Researcher: The target is a carrier domain-containing protein from Actinomycetes, and the sequence may be only one domain of it. Carrier domains typically hold intermediates on a flexible arm while enzymes work on them. The binder is a nanobody, with residues numbered sequentially along the chain.
Target sequence: MDGAKVLSETTPDATAGRDITREVIRSVAAMTRRRPEDITGATRFHQDLDFDSTNVLELLMRLEADLDIEFDPDTFGTSAFETVDSLAAHVRTVFGA
Starting nanobody sequence: EVQLVESGGGLVQPGGSLRLSCTTSTSLSKFFLSGWYRQAPGKQRELVASILAEAYPDYADSMKGRFTISRDNARNTVFLEMNNLTTEDTAVYYCNAMRIGLKRGARDYWGQGTQVTVSS
What does the site offer a binder?

Modeller: It combines grease and negative charge. Target residues Val56, Leu57, Leu60, Met61, Phe76 and Phe81 form hydrophobic surface, while Asp52, Asp68, Asp72 and Asp74 supply acid around it. On the starting binder, Phe32 and Leu33 in the first loop, Leu52 and Tyr56 in the second, and Ile100 in the third cover much of the grease. Lys30 and Lys103 pair with acids. Structures and outcomes here are all computed, and no experiment stands behind them.

Researcher: The first round makes Glu54Asp, in the binder's second loop. What happens?

Modeller: With Glu54Asp, predicted binding is unchanged, so the template stays as it is. Glu54 has no steady target contact, and Asp54 only grazes Thr78. The acid is kept and merely shortened, which probably explains the small effect.

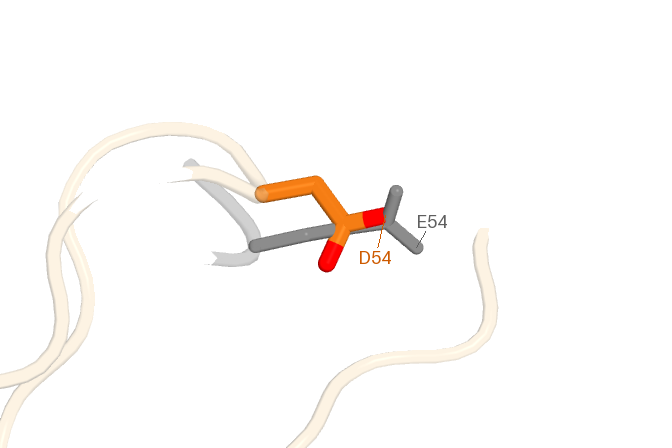
Glu54Asp, with the old side chain in gray and the new one in orange; no target residue is close enough to be drawn. In every panel, a dashed line is a polar contact in that particular model; the text follows the consensus of the predictions, so the two can differ.

Researcher: Next is a pair, Leu52Asp/Ile100Phe, touching the second and third loops. How does it fare?

Modeller: Leu52Asp/Ile100Phe leaves predicted binding sharply reduced, and the template is kept. Leu52 packs against the target's Val56, Leu57 and Phe81, and Ile100 against Leu57 and Met61. The model finds no reliable placement for the variant, so its new contacts can't be read. A charged Asp among greasy neighbours is a likely problem, but the pair doesn't show how much Phe100 contributes.

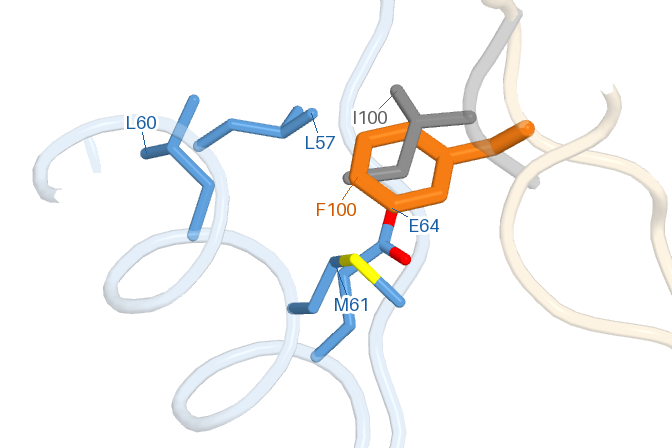
Ile100Phe, laid onto the earlier design's pose, near target residues Leu57, Leu60, Met61 and Glu64.

Researcher: Then Leu52 is changed alone, with Leu52Pro. What does that do?

Modeller: Predicted binding is again sharply reduced by Leu52Pro, and the template stands. The leucine's packing on Val56, Leu57 and Phe81 has no dependable replacement, because this variant's pose is uncertain too. Proline is hydrophobic but smaller and rigid, so it probably can't fill the leucine's role.

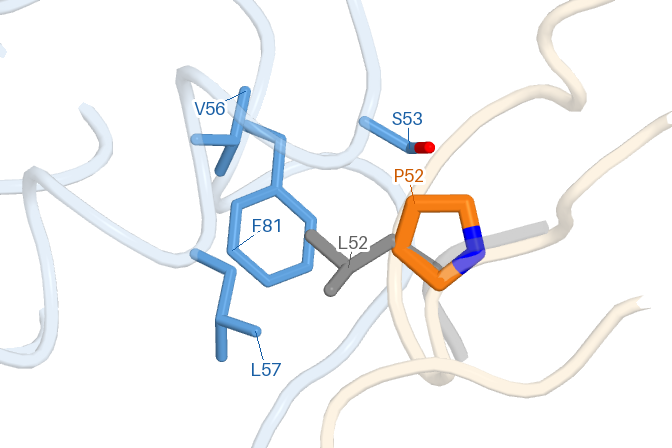
Leu52Pro, laid onto the earlier design's pose, near target residues Ser53, Val56, Leu57 and Phe81.

Researcher: The following round tests Tyr56Leu, also in the second loop. Does the tyrosine matter?

Modeller: Tyr56Leu gives unchanged predicted binding, and the template is retained. Tyr56 hydrogen-bonds to the backbone of the target's His46 and Phe51 and packs on five residues, from His46 to Phe81. Leu56 keeps only the Phe81 packing, while its own backbone hydrogen-bonds to Ser53. The contact list shrinks without a matching penalty, so those tyrosine contacts may count for less than they seem to.

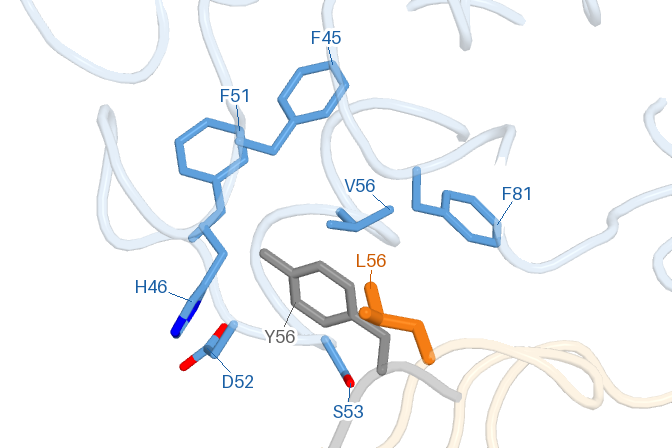
Tyr56Leu near target residues Phe45, His46, Phe51, Asp52, Ser53, Val56 and Phe81.

Researcher: What about Tyr56Phe/Arg104Leu, which adds a third-loop substitution?

Modeller: For Tyr56Phe/Arg104Leu, predicted binding is unchanged, and neither substitution is carried forward. Phe56 still packs on His46, Val56 and Phe81, and its backbone hydrogen-bonds to Ser53, but the tyrosine's hydrogen bonds to the target backbone are gone. Position 104 has no steady contact before or after. Retained aromatic packing may compensate for the lost polar contacts.

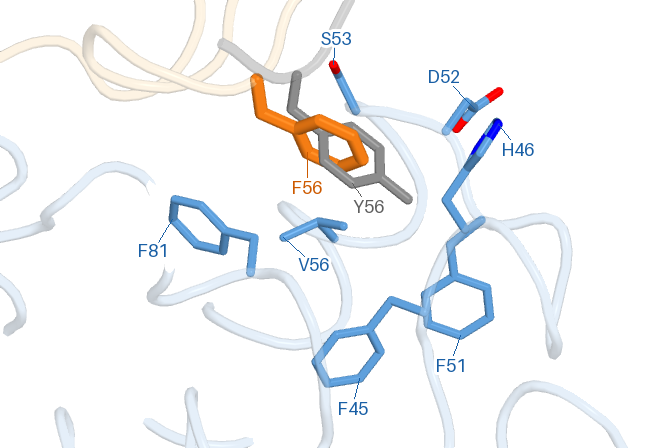
Tyr56Phe near target residues Phe45, His46, Phe51, Asp52, Ser53, Val56 and Phe81.

Researcher: Now Lys103Tyr, in the third loop. How much is its charge worth?

Modeller: Little, by this model: Lys103Tyr leaves predicted binding unchanged, and the template remains. Lys103 forms a salt bridge with the target's Asp68, whereas Tyr103 has no steady contact. Elsewhere, Met98 loses its packing on Leu57, while Asp58 gains a hydrogen bond to Ser53 and packs on it. The new Asp58 contacts may offset the losses.

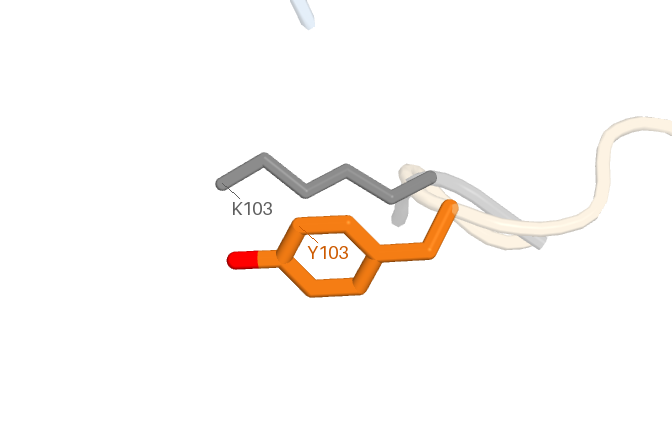
Lys103Tyr, with the old binder laid onto the new pose; no target residue is close enough to be drawn.

Researcher: The first loop comes next, with Lys30Arg/Phe32Tyr. What is the result?

Modeller: Lys30Arg/Phe32Tyr has reduced predicted binding, so the template doesn't change. Lys30 makes salt bridges with Asp72 and Asp74, and Phe32 packs broadly, on Leu57, Leu60, Phe71, Asp72, Pro73 and Phe76. Arginine keeps the positive charge and tyrosine keeps the ring, yet the variant has no trustworthy pose. The contacts therefore don't explain the drop or say which substitution causes it.

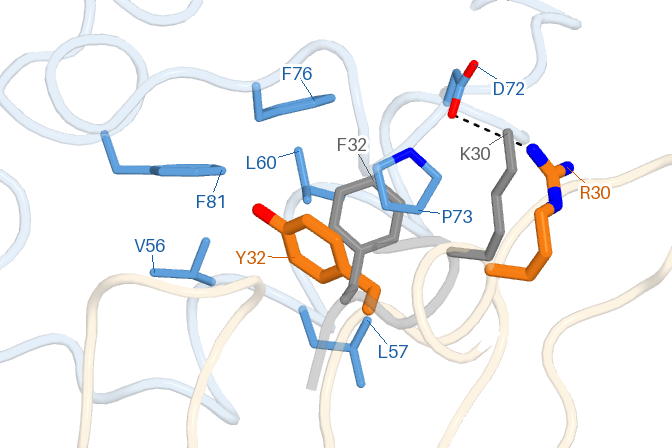
Lys30Arg and Phe32Tyr near target residues Val56, Leu57, Leu60, Asp72, Pro73, Phe76 and Phe81.

Researcher: Position 32 returns in Phe32His/Ala106Lys, paired with a change late in the third loop. What does the model say?

Modeller: Phe32His/Ala106Lys comes out with greatly improved predicted binding, and both substitutions enter the template. His32 packs on fewer residues than Phe32, just Leu57 and Pro73, but hydrogen-bonds to the backbone of the target's Phe71. Lys106 packs on Met61, as Ala106 does. Tyr56 also gains packing on Phe45 and Phe51. The new polar contact at position 32 may help, though the pair doesn't separate histidine's share from lysine's.

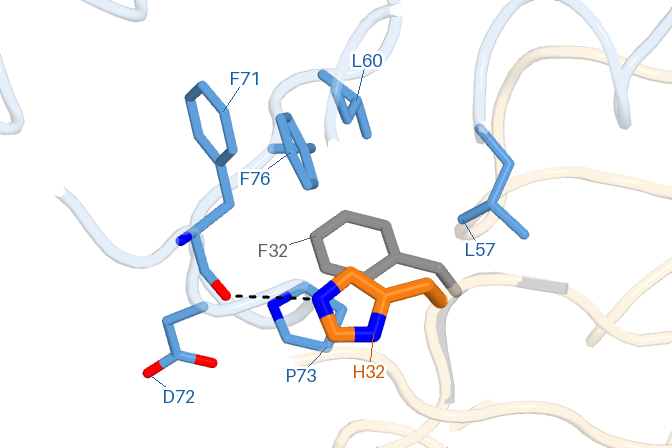
Phe32His near target residues Leu57, Leu60, Phe71, Asp72, Pro73 and Phe76.

Researcher: On that template, Ala53Pro/Asp58Thr alters two second-loop positions. What follows?

Modeller: Ala53Pro/Asp58Thr sharply reduces predicted binding, and the template holds. Pro53 keeps the Phe76 packing and adds Pro73. Thr58 removes a negative charge close to the target's Asp52, still packs there, and hydrogen-bonds to the backbone of Ser53. However, Leu52 loses Leu57 and Ala55 loses Thr78. That lost hydrophobic packing may outweigh the local gains, and blame can't be divided between the two substitutions.

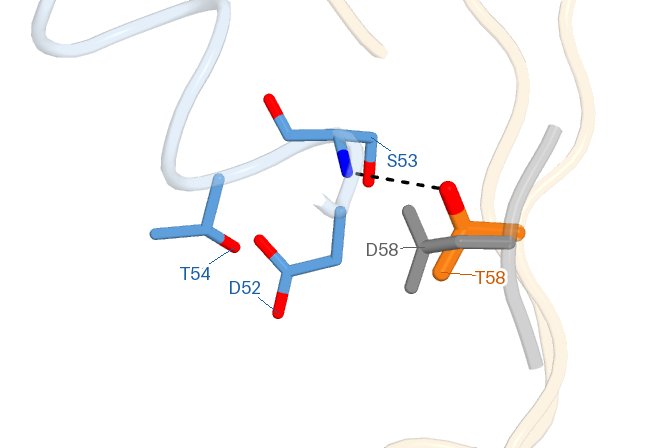
Asp58Thr near target residues Asp52, Ser53 and Thr54.

Researcher: His32Met then changes position 32 by itself. Is histidine needed there?

Modeller: His32Met has reduced predicted binding, so His32 stays in the template. Met32 packs more widely, on Leu57, Leu60, Pro73 and Phe76, but lacks histidine's hydrogen bond to the Phe71 backbone. Leu33 also loses Ser53, and Tyr56 loses Phe45 and Phe51. The model seems to value the polar contact above extra grease here.

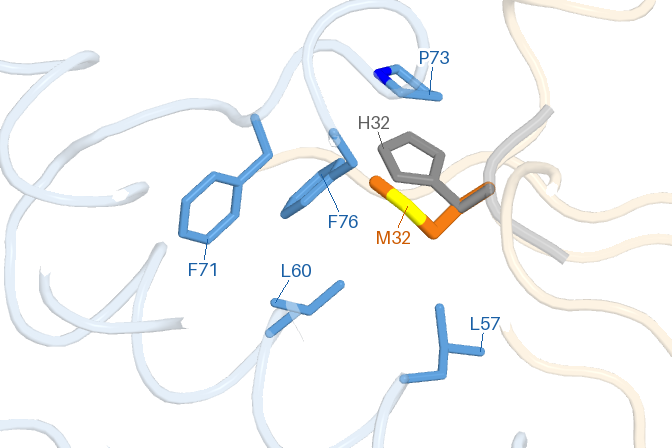
His32Met near target residues Leu57, Leu60, Phe71, Pro73 and Phe76.

Researcher: Nearby in the first loop, Ser29Arg puts a positive charge opposite Asp74. Does that pay?

Modeller: With Ser29Arg, predicted binding is unchanged, and Ser29 remains in the template. The serine packs on the target's Asp74 and shares a backbone-to-backbone hydrogen bond with it. Arg29 also packs there and forms a salt bridge, while Leu33 loses its Ser53 contact. One polar link to Asp74 appears to replace another, with no net benefit.

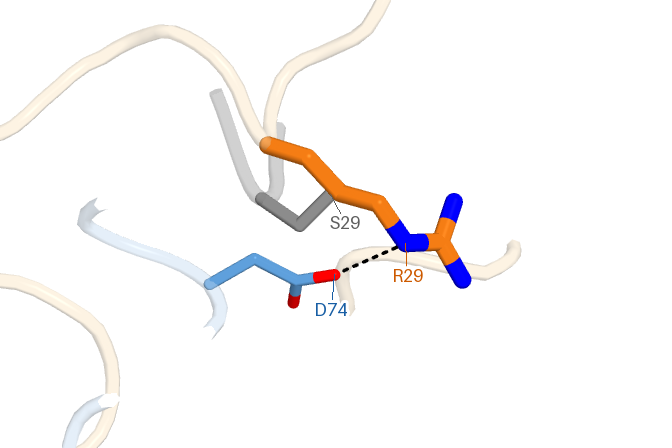
Ser29Arg near target residue Asp74.

Researcher: Phe31Leu/Leu33Tyr is next, again in the first loop. How does it do?

Modeller: Phe31Leu/Leu33Tyr sharply reduces predicted binding, and the template is kept. Position 31 makes only slight contact with the target's Pro73 either way. Leu33 packs on Leu57, and Tyr33 does too, adding Thr54. Meanwhile Ser29 loses Asp74, His32 loses Leu57 and Tyr56 loses Phe51. The bulkier, more polar tyrosine may disturb its neighbours, but the paired change leaves that unproven.

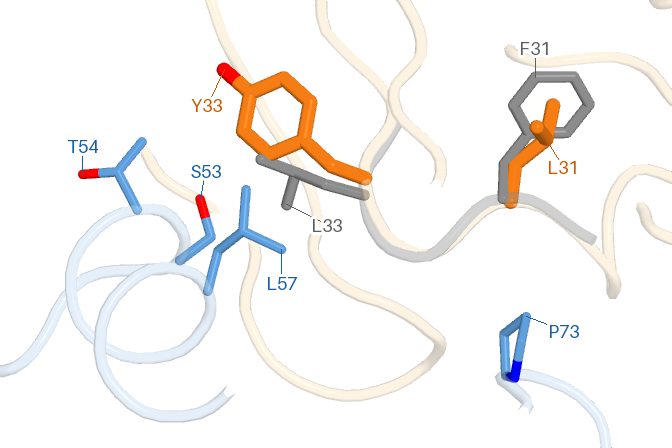
Phe31Leu and Leu33Tyr near target residues Ser53, Thr54, Leu57 and Pro73.

Researcher: The second loop is revisited with Leu52Gln/Asp58Asn. What happens when both side chains become amides?

Modeller: Leu52Gln/Asp58Asn brings sharply reduced predicted binding, so neither change is kept. Leu52 packs on Val56, Leu57 and Phe81; Asp58 sits against Asp52 and Ser53, despite the like charge at Asp52. No confident arrangement emerges for the variant. Polar glutamine probably suits the greasy surface poorly, while the effect of Asn58 remains unresolved.

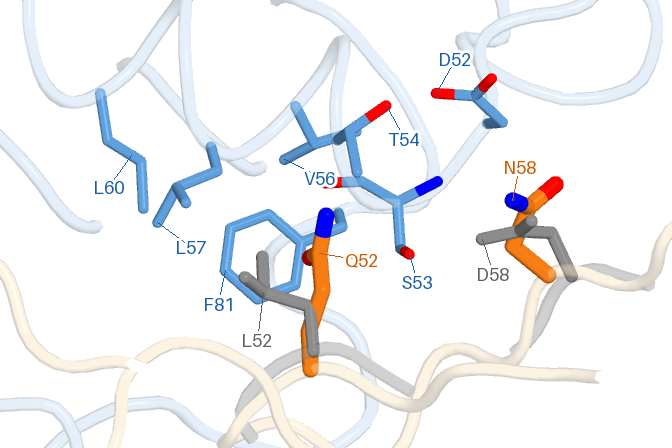
Leu52Gln and Asp58Asn, laid onto the earlier design's pose, near target residues Asp52, Ser53, Thr54, Val56, Leu57, Leu60 and Phe81.

Researcher: Glu54Asp is now tried on the template carrying His32 and Lys106. What is the outcome in this setting?

Modeller: Here Glu54Asp improves predicted binding, and Asp54 joins the template. Neither acid has a steady target contact, so the contacts don't explain the gain. The same substitution has no effect on the starting design, which suggests that its value depends on the surrounding sequence.

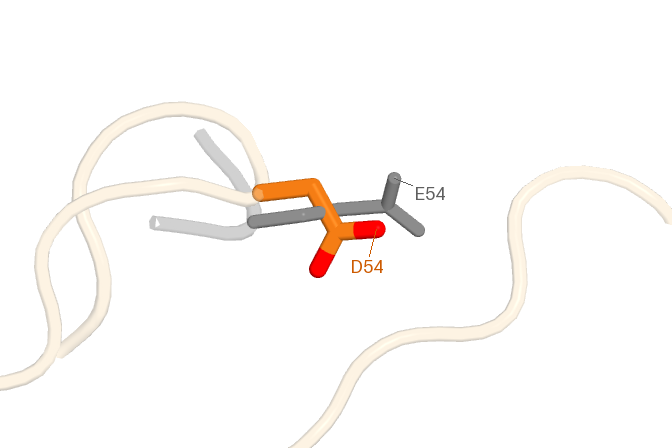
Glu54Asp; no target residue is close enough to be drawn.

Researcher: Ser29Thr makes a small change beside Asp74. Does the model notice?

Modeller: It does: Ser29Thr sharply reduces predicted binding, and the template keeps Ser29. Both side chains carry a hydroxyl, and both residues pack on the target's Asp74. Threonine is slightly bulkier, but nothing in the contacts accounts for so large a drop.

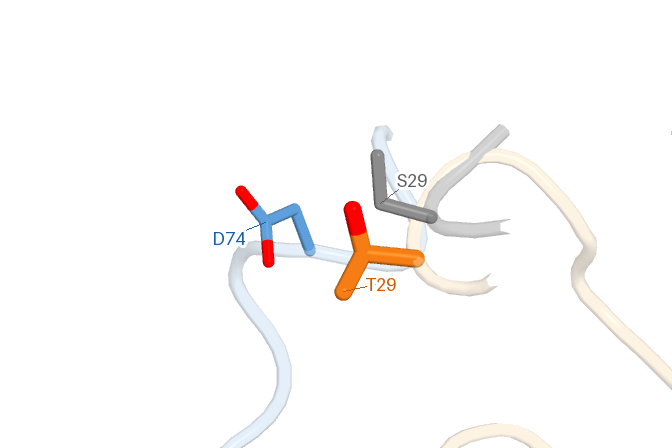
Ser29Thr near target residue Asp74.

Researcher: Met98Ile exchanges one hydrophobic side chain for another in the third loop. How does that turn out?

Modeller: Met98Ile gives improved predicted binding, and Ile98 is carried forward. Both residues pack on the target's Leu57, as suits their greasy side chains. The one listed gain lies elsewhere: Asn73, in the binder's framework, hydrogen-bonds to Asp74. That extra polar contact may contribute.

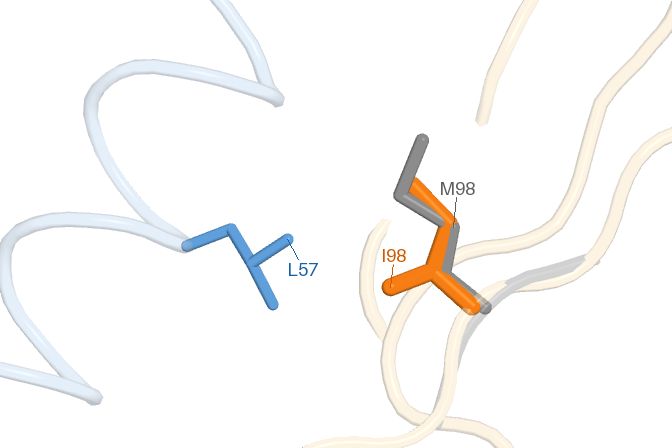
Met98Ile near target residue Leu57.

Researcher: Ala55Gly/Asp58Arg trims one second-loop side chain and reverses the charge on another. What is the effect?

Modeller: Ala55Gly/Asp58Arg sharply reduces predicted binding, and the template stays put. Ala55 packs on Thr78 and Phe81, whereas Gly55 has no steady contact. Arg58 replaces an acid near the target's Asp52 and still packs there. Lys30 gains a salt bridge with Asp72, but Leu52 loses Leu57, Ala53 loses Phe76 and Tyr56 loses Phe45. Lost packing is a plausible cause, though the two substitutions can't be judged separately.

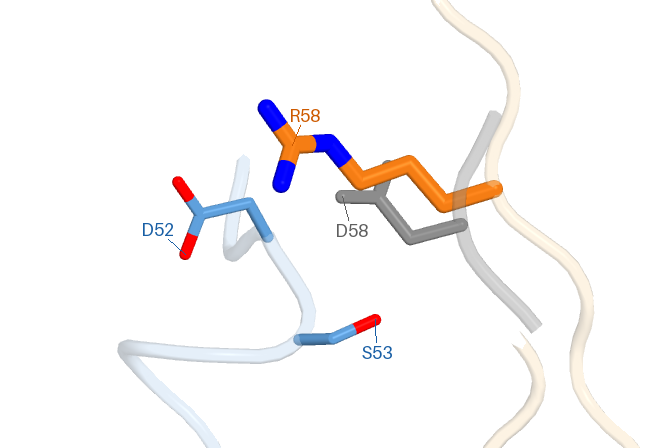
Asp58Arg near target residues Asp52 and Ser53.

Researcher: Which design stands as the overall best, and what separates it from the start?

Modeller: It is the template with Phe32His, Ala106Lys, Glu54Asp and Met98Ile. Its predicted binding is greatly improved over the starting design, with a confidently modelled interface.
Final nanobody sequence: EVQLVESGGGLVQPGGSLRLSCTTSTSLSKFHLSGWYRQAPGKQRELVASILADAYPDYADSMKGRFTISRDNARNTVFLEMNNLTTEDTAVYYCNAIRIGLKRGKRDYWGQGTQVTVSS

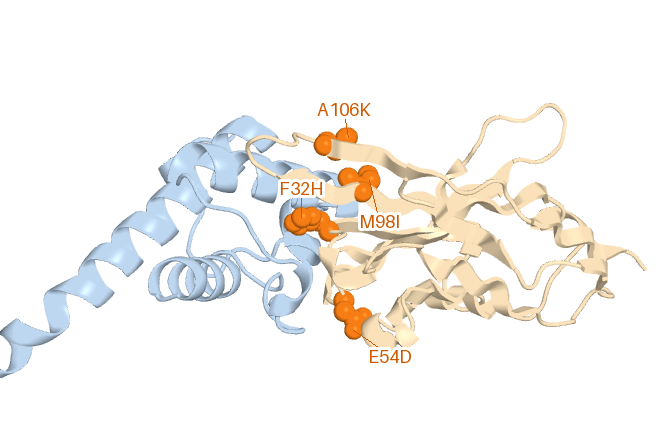
The whole final complex, with the target in pale blue, the binder in pale orange and the side chains that differ from the start as orange spheres.

Researcher: What does this target want from a binder?

Modeller: The predictions favor a hydrophobic core with selective polar contacts around it. Leu52 is the clearest anchor, packing on Val56, Leu57, Leu60 and Phe81. Proline alone fails there, and the pairs containing Asp or Gln also do badly, so leucine is the choice to keep. At position 98, isoleucine is favored over methionine against Leu57. Ile100 covers Leu57, Leu60 and Met61, but its one tested replacement comes alongside a change at Leu52, so its own importance is unsettled.

Position 32 favors histidine, which packs on Pro73 and hydrogen-bonds to the Phe71 backbone. Methionine does worse despite its wider packing. Lys106 arrives together with His32, so its separate value is unknown.

Researcher: And what should a designer avoid or treat cautiously?

Modeller: Avoid disrupting Leu52, and don't assume that more charge helps beside the acids. Arg29 gains a salt bridge without a predicted benefit, and Tyr103 loses one without a predicted cost. Serine is the safer choice at 29, since threonine does much worse for no visible reason. Asp58 looks awkward beside Asp52, yet every pair that replaces it fares badly; keeping it is prudent, though no round isolates it. The same caution covers Ala53, Ala55 and Leu33. Position 56 tolerates leucine, and also phenylalanine when paired with Leu104. Finally, Asp54 helps only in the later template, so a neutral substitution can merit another look once its surroundings change.